Student: What surface does this minibinder cover? The target is a TY-Chap central domain-containing protein from Actinomycetes.

Target sequence: MTMTEQEMAAGVEEIHAAWKAFERKLLTLVEAMAHPQDRLVLEVGEQVEVPMVAFRMQSGALCATVGDDEYTENHAIGREPLVHRAIMVLRNIVGVPHPQLLTHRADGPVAQMSPVLGLAWTGGLRTAPDVYAETDREALVDIVEDALNGVYDVGRDEDDDLYLEHLGQRVWVQVLPDAPATVISTRVAHGARSRRQAAVEVGILNRSNPWIWWQVIGRDIVQTATVETMPFAPHHLMTTMAVFLDAMTTRDDLALRVGGEVA

Starting binder: MDIFEKLDEIEKKYPKDSEEFKKAYLEAIFENQREQGNKLYKKYFEAKGKGKEGIKALRKAVRKTAKLNLKLYKRYKKFLKIFAQ

Here is the predicted structure of the unmutated complex.
Amino acid sequence: MTMTEQEMAAGVEEIHAAWKAFERKLLTLVEAMAHPQDRLVLEVGEQVEVPMVAFRMQSGALCATVGDDEYTENHAIGREPLVHRAIMVLRNIVGVPHPQLLTHRADGPVAQMSPVLGLAWTGGLRTAPDVYAETDREALVDIVEDALNGVYDVGRDEDDDLYLEHLGQRVWVQVLPDAPATVISTRVAHGARSRRQAAVEVGILNRSNPWIWWQVIGRDIVQTATVETMPFAPHHLMTTMAVFLDAMTTRDDLALRVGGEVA
Amino acid sequence: MDIFEKLDEIEKKYPKDSEEFKKAYLEAIFENQREQGNKLYKKYFEAKGKGKEGIKALRKAVRKTAKLNLKLYKRYKKFLKIFAQ
Repeated sequence: MTMTEQEMAAGVEEIHAAWKAFERKLLTLVEAMAHPQDRLVLEVGEQVEVPMVAFRMQSGALCATVGDDEYTENHAIGREPLVHRAIMVLRNIVGVPHPQLLTHRADGPVAQMSPVLGLAWTGGLRTAPDVYAETDREALVDIVEDALNGVYDVGRDEDDDLYLEHLGQRVWVQVLPDAPATVISTRVAHGARSRRQAAVEVGILNRSNPWIWWQVIGRDIVQTATVETMPFAPHHLMTTMAVFLDAMTTRDDLALRVGGEVA
Repeated sequence: MDIFEKLDEIEKKYPKDSEEFKKAYLEAIFENQREQGNKLYKKYFEAKGKGKEGIKALRKAVRKTAKLNLKLYKRYKKFLKIFAQ
């Protein structure tokens, strides 16, 4: 079917918005790079011998390789100029029409956070392939906490439930005592005026997301994700957390539609 | 005539420190990038909603274009310093 000029203009606007959002996600990831083994490669599909865009750590500074050129962060300015340059090269020199066409490889601890990009994984070497067959809850909580602390500022309460702050609210990470699972949860709306409308909206959300589950509890709407922990693979948690935190950005619209308030 | 042949002719025709060279060289590159970008946008919109098969084919097209674009970039980046003077 041939697109109209109106449909083409709207599609181009969607593309510009997608690149803007992607630049913010890329900056979030790149700013977390610190370990000498951290590396991130952006590609289009299958692996290539000479990647178009790569980030790595060298002597405590971020380096970006773009084509044959190499750039090192200026500590006085930070990493945003390198990220912006990478985006401009991908868009304007490489010619990638939409960021969803990108795939990524990542190495080192930053690889656990790389799912924040929303890009397909095409491989890489993790710093120590981390899979834990831990059955003791206290030990598993320590391992989960360590994985999360690589990226987030994680707290622990008196019941050994973990939490972090996102968009100004707590997100709980609970290692279950009686099941091989860890549950990520947060209240995305409360004080819903219409429980019937809340059930409708939750139904819509649940149909559209395979990893996240929404539930009406009283007049609250709770967002939940579950990660299997036997064995525990940190990157499964970090992938799920990235999807989970991204999904929280819809809470204002959800609260409005049910006549409630964000938590 | 491909973009590399066009650039060859421009390099022969004008002094490299001239405004005529700068204008002709940049216009040839800009027009080529505009045409390639429009082709990929059109392919993207045509592939949208066709699932994994459409995305795979589009990625392949982007990779082919990227190889040429990077070769072109390597060629003209040496003149960017001259053009900035």

Tutor: It covers a largely nonpolar patch of helices and loops. The binder's second helix lies against target M8, I15 and P97. Its third runs from target L101 past V44 and V94 to the acidic D68 and D69. All structures and binding outcomes here are computational predictions from a model, not measurements.

Student: What happens if the binder takes Q to N at position 33 and R to K at position 59?

Tutor: By the model, that variant is far less likely to bind than the start, and it has no reliable placement. Binder Q33, in the second helix, only grazes target N92 and I93. R59, in the third, rests on target V44 and L101 and hydrogen-bonds to the backbone of Q100 and L101. Losing arginine's branched tip could matter, but this pair cannot separate the replacements.

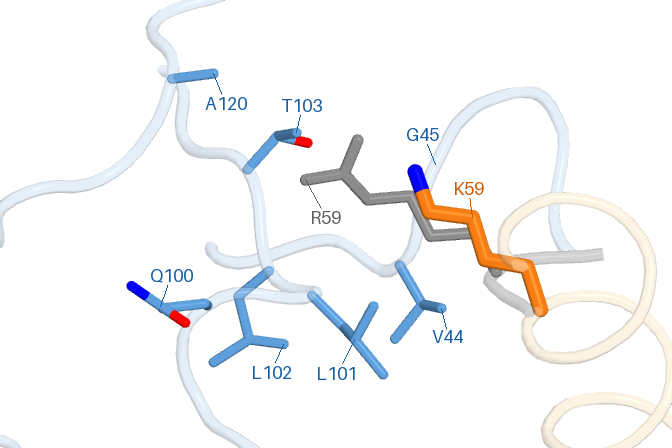
R to K at binder position 59, near target V44, Q100 and L101, with the old side chain gray, the new one orange and target residues blue. Dashes in these pictures mark polar contacts in a single prediction; the discussion ignores those that don't recur across predictions.

Student: What about V to Y at position 62 with L to K at position 70?

Tutor: Binding becomes far less likely, and the model settles on no trustworthy arrangement. Both positions are in the third helix, where V62 fits against target V44, V96 and P97, and L70 brushes target M52, I93 and V94. Tyrosine may crowd its site, or lysine's charge may suit its nonpolar neighbours poorly.

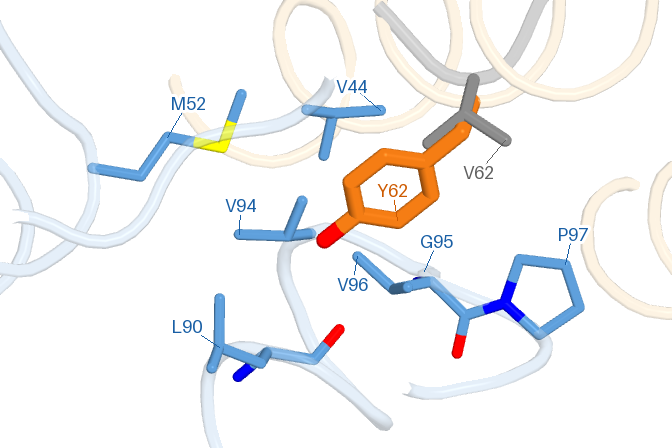
V to Y at binder position 62, laid onto the earlier design's pose, among target V44, V96 and P97.

Student: And Y to F at position 41 with L to N at position 70?

Tutor: The model makes this variant far less likely to bind and cannot dock it with confidence. Binder Y41, in the second helix, leans on target I15 and P97. Phenylalanine keeps the ring but drops the hydroxyl, while asparagine makes position 70 polar. Either could be responsible.

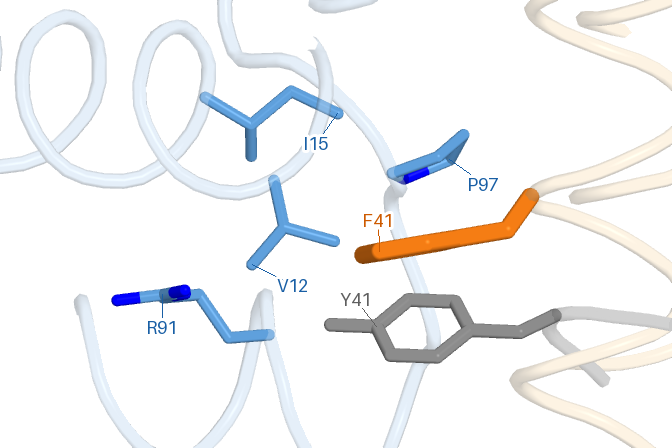
Y to F at binder position 41, beside target V12, I15 and P97.

Student: How does V to D at position 62 fare alone?

Tutor: It is far less likely to bind, by the model, again with no dependable pose. Aspartate would put a charge where valine meets target V44, V96 and P97. Taking that charge out of water with nothing to balance it is probably costly.

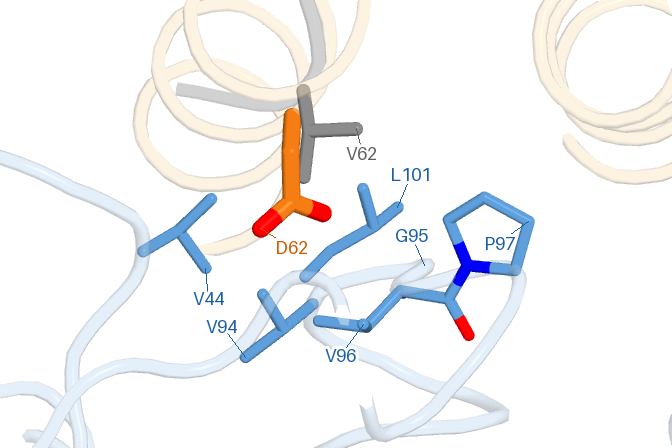
V to D at binder position 62, laid onto the earlier design's pose, near target V44, V96 and P97.

Student: Suppose we combine F to W at position 45 and Y to W at position 73.

Tutor: That variant is less likely to bind, according to the model. In the second helix, F45 spans target M3, M8, G11 and I15, whereas W45 meets only E7 and G11. In the third, W73 keeps tyrosine's contact with target I93 but lacks its hydrogen bond to D69.

Binder Y41 shifts toward target M8 and V12, both Y41 and V62 leave P97, and binder A66 leaves target M52. The larger rings seem to unsettle the fit, though their shares are unclear.

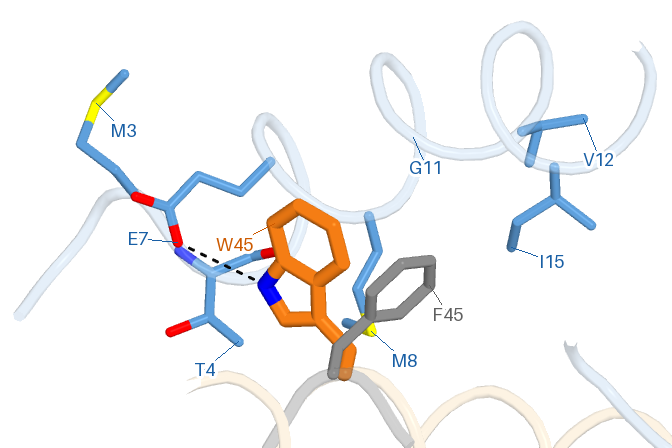
F to W at binder position 45, near target M3, E7, M8, G11 and I15.

Student: What does Q to K at position 33 do?

Tutor: The model finds it more likely to bind than the start, so it becomes the best design so far and K33 carries forward. Glutamine grazes target N92 and I93, and lysine just grazes N92. Elsewhere, binder Y41 gains target V12 while A66 loses M52. These small shifts do not clearly explain the gain.

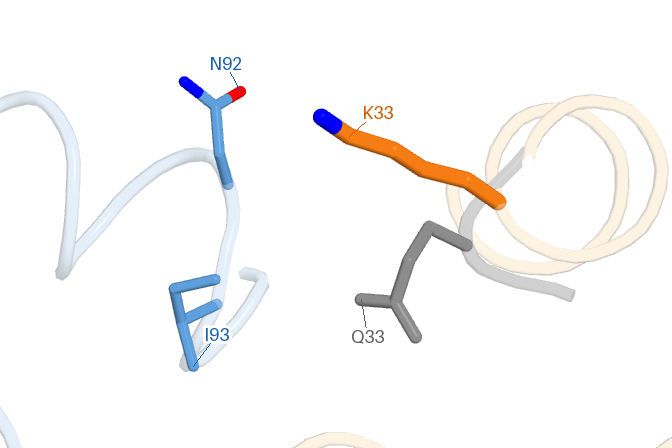
Q to K at binder position 33, beside target N92 and I93.

Student: On that design, what about A to M at position 66 and Y to W at position 73?

Tutor: Binding is less likely, by the model, so neither is kept. In the third helix, M66 touches target V94 as alanine does, and W73 touches I93 as tyrosine does. The added bulk finds no new partner, but the contacts leave the decline unexplained.

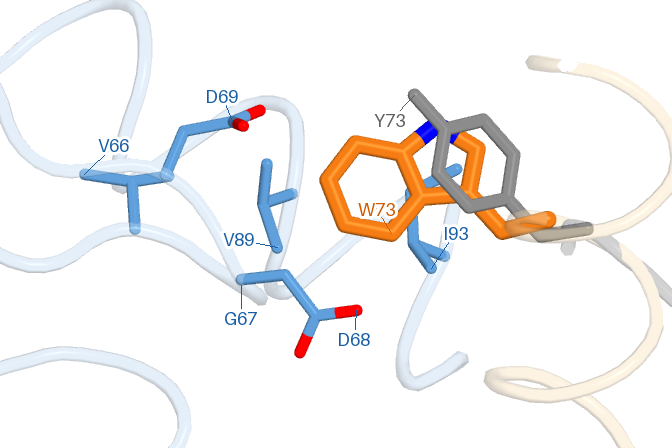
Y to W at binder position 73, near target D68, D69 and I93.

Student: And D to N at position 17 with A to I at position 61?

Tutor: This variant is more likely to bind in the model's view, and both replacements enter the best design so far. Position 17 is in a loop and 61 in the third helix, and neither has a lasting target contact before or after. Yet binder Y44 now reaches target L101, and binder I55 reaches Q100. An indirect adjustment of the helices is plausible, with neither replacement singled out.

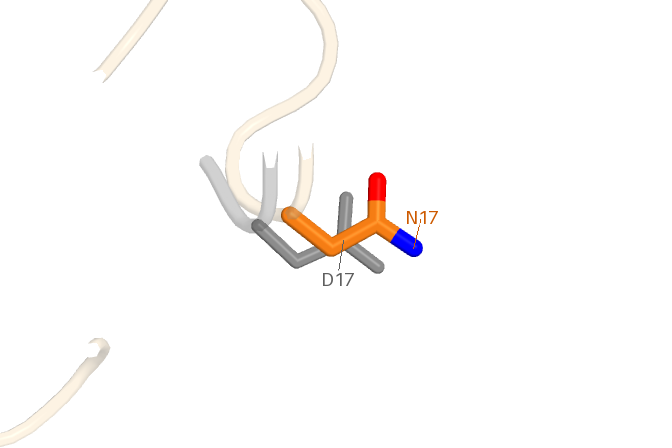
D to N at binder position 17, with no target residue close enough to draw.

Student: What comes of F to I at position 79?

Tutor: By the model, it is about as likely to bind as the best design so far, which keeps F79. Neither side chain at this third-helix position holds a contact with the target, which may be why the exchange matters little.

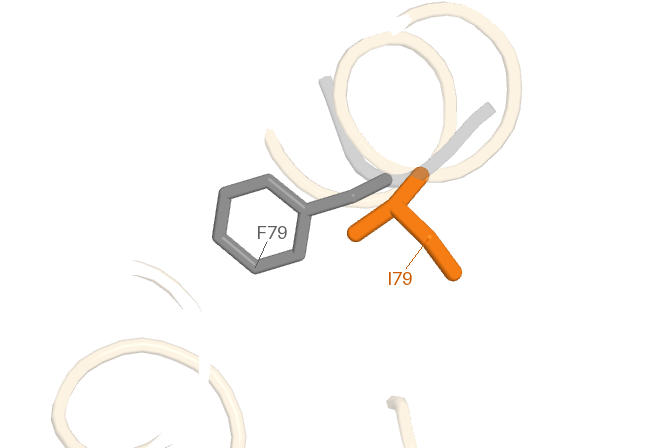
F to I at binder position 79, with no target residue near enough to show.

Student: What about R to K at position 59 by itself?

Tutor: The model rates that variant far less likely to bind. Lysine still touches target L101, but gives up V44 and the hydrogen bonds to the backbone of Q100 and L101. Binder R63 also loses its backbone bond to target V44, and the contacts just gained by binder Y44 and I55 disappear. Positive charge alone seems insufficient: arginine's longer reach and flat, hydrogen-bonding tip probably anchor this region.

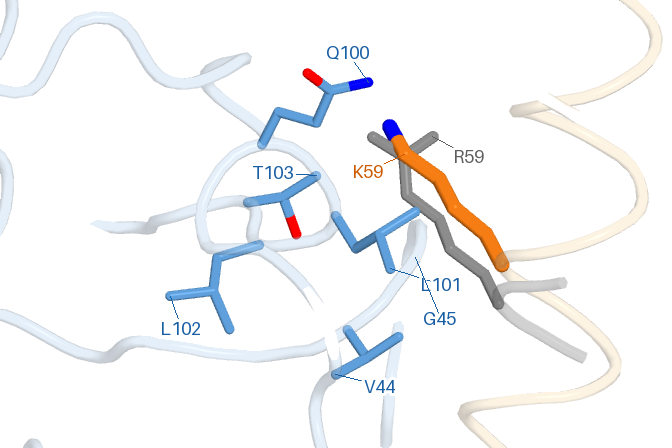
R to K at binder position 59, against target V44, Q100 and L101.

Student: How about I to H at position 55?

Tutor: It comes out less likely to bind in the model. Like isoleucine at this third-helix position, histidine lies against target Q100 and L101, and it adds a hydrogen bond to Q100. However, binder Y44 loses L101. The new bond apparently does not repay the loss of a nonpolar fit around that leucine.

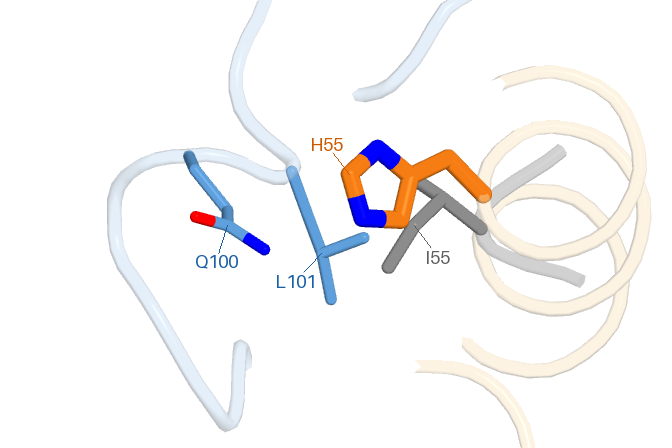
I to H at binder position 55, next to target Q100 and L101.

Student: And F to V at position 45 together with R to W at position 59?

Tutor: That pair leaves the binder far less likely to bind, by the model, with no convincing pose. Valine is probably too short to cover target M3, M8, G11 and I15 as phenylalanine does, and tryptophan is unlikely to reproduce arginine's bonds to the backbone of Q100 and L101. The damage cannot be divided between them.

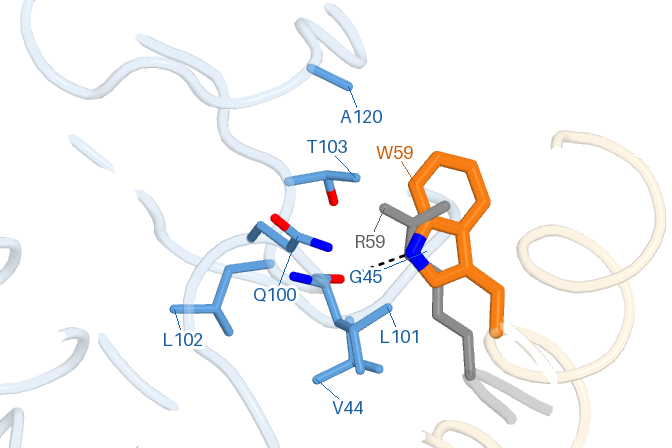
R to W at binder position 59, near target V44, Q100 and L101.

Student: What happens with Y to F at position 25 and L to E at position 68?

Tutor: The model judges this variant more likely to bind, making it the best design so far, with both replacements kept. Position 25, in the second helix, and 68, in the third, have no persistent target contact in either form.

Elsewhere, binder K33 trades its touch on target N92 for a hydrogen bond to that backbone. Binder Y44 leaves target P97 and bonds to H98, V62 gains P97, and binder L40 leaves target G95. The pair may subtly reseat the helices, but neither earns separate credit.

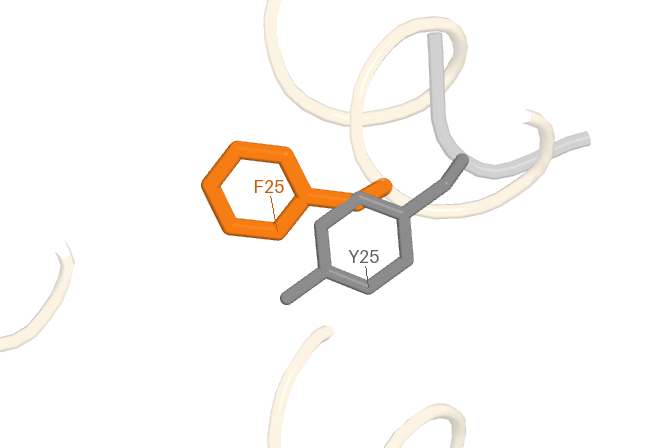
Y to F at binder position 25, with no target residue within drawing range.

Student: And V to N at position 62?

Tutor: Binding is less likely, the model says, so valine stays. Asparagine retains target V44, reaches L101 and hydrogen-bonds to the backbone of G95, but loses V96 and P97. Binder R59 picks up target G45, while binder Y41, K42 and R63 lose their links to target V12, M8 and the V44 backbone, respectively. As with aspartate, polarity seems a poor substitute for valine's fit.

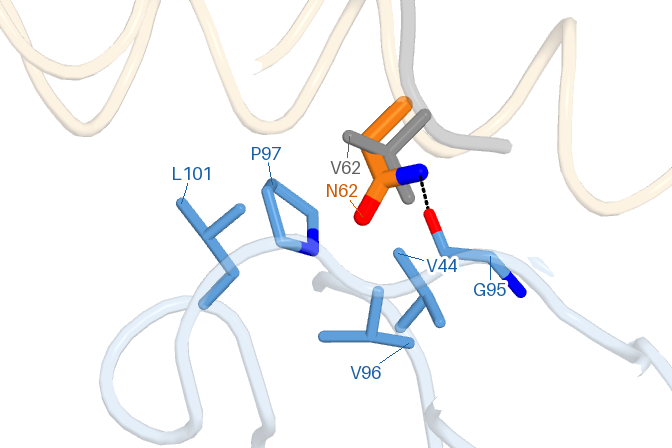
V to N at binder position 62, among target V44, G95, V96 and P97.

Student: Which design is best overall?

Tutor: The one carrying N17, F25, K33, I61 and E68. By the model, it is far more likely to bind than the start, and its predicted interface is confident.

Final binder: MDIFEKLDEIEKKYPKNSEEFKKAFLEAIFENKREQGNKLYKKYFEAKGKGKEGIKALRKIVRKTAKENLKLYKRYKKFLKIFAQ

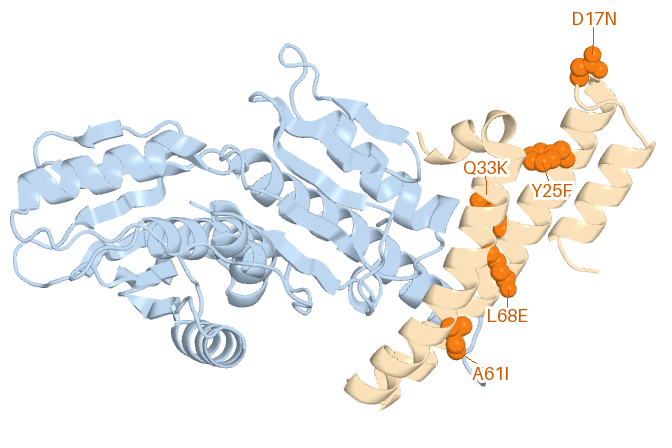
The whole final complex, with the target pale blue, the binder pale orange and side chains that differ from the start as orange spheres.

Student: So what does this target want from a binder?

Tutor: The predictions favor arginine at binder position 59, bonding to the backbone of target Q100 and L101, and a compact nonpolar valine at 62, against target V44, V96 and P97. Isoleucine suits 55, beside target L101. Binder Y41, Y44 and F45 form an aromatic face around target I15, and Y73 covers target I93, though none is replaced alone. Binder R63 and K77, never varied, form salt bridges with target E46 and with D68 and D69, respectively.

The predicted gains come from lysine at 33, at the edge, and from paired replacements away from the target. Avoid lysine at 59, aspartate or asparagine at 62 and histidine at 55. Be wary, on evidence from pairs only, of resizing 45, enlarging 62, 66 or 73, or making 70 polar.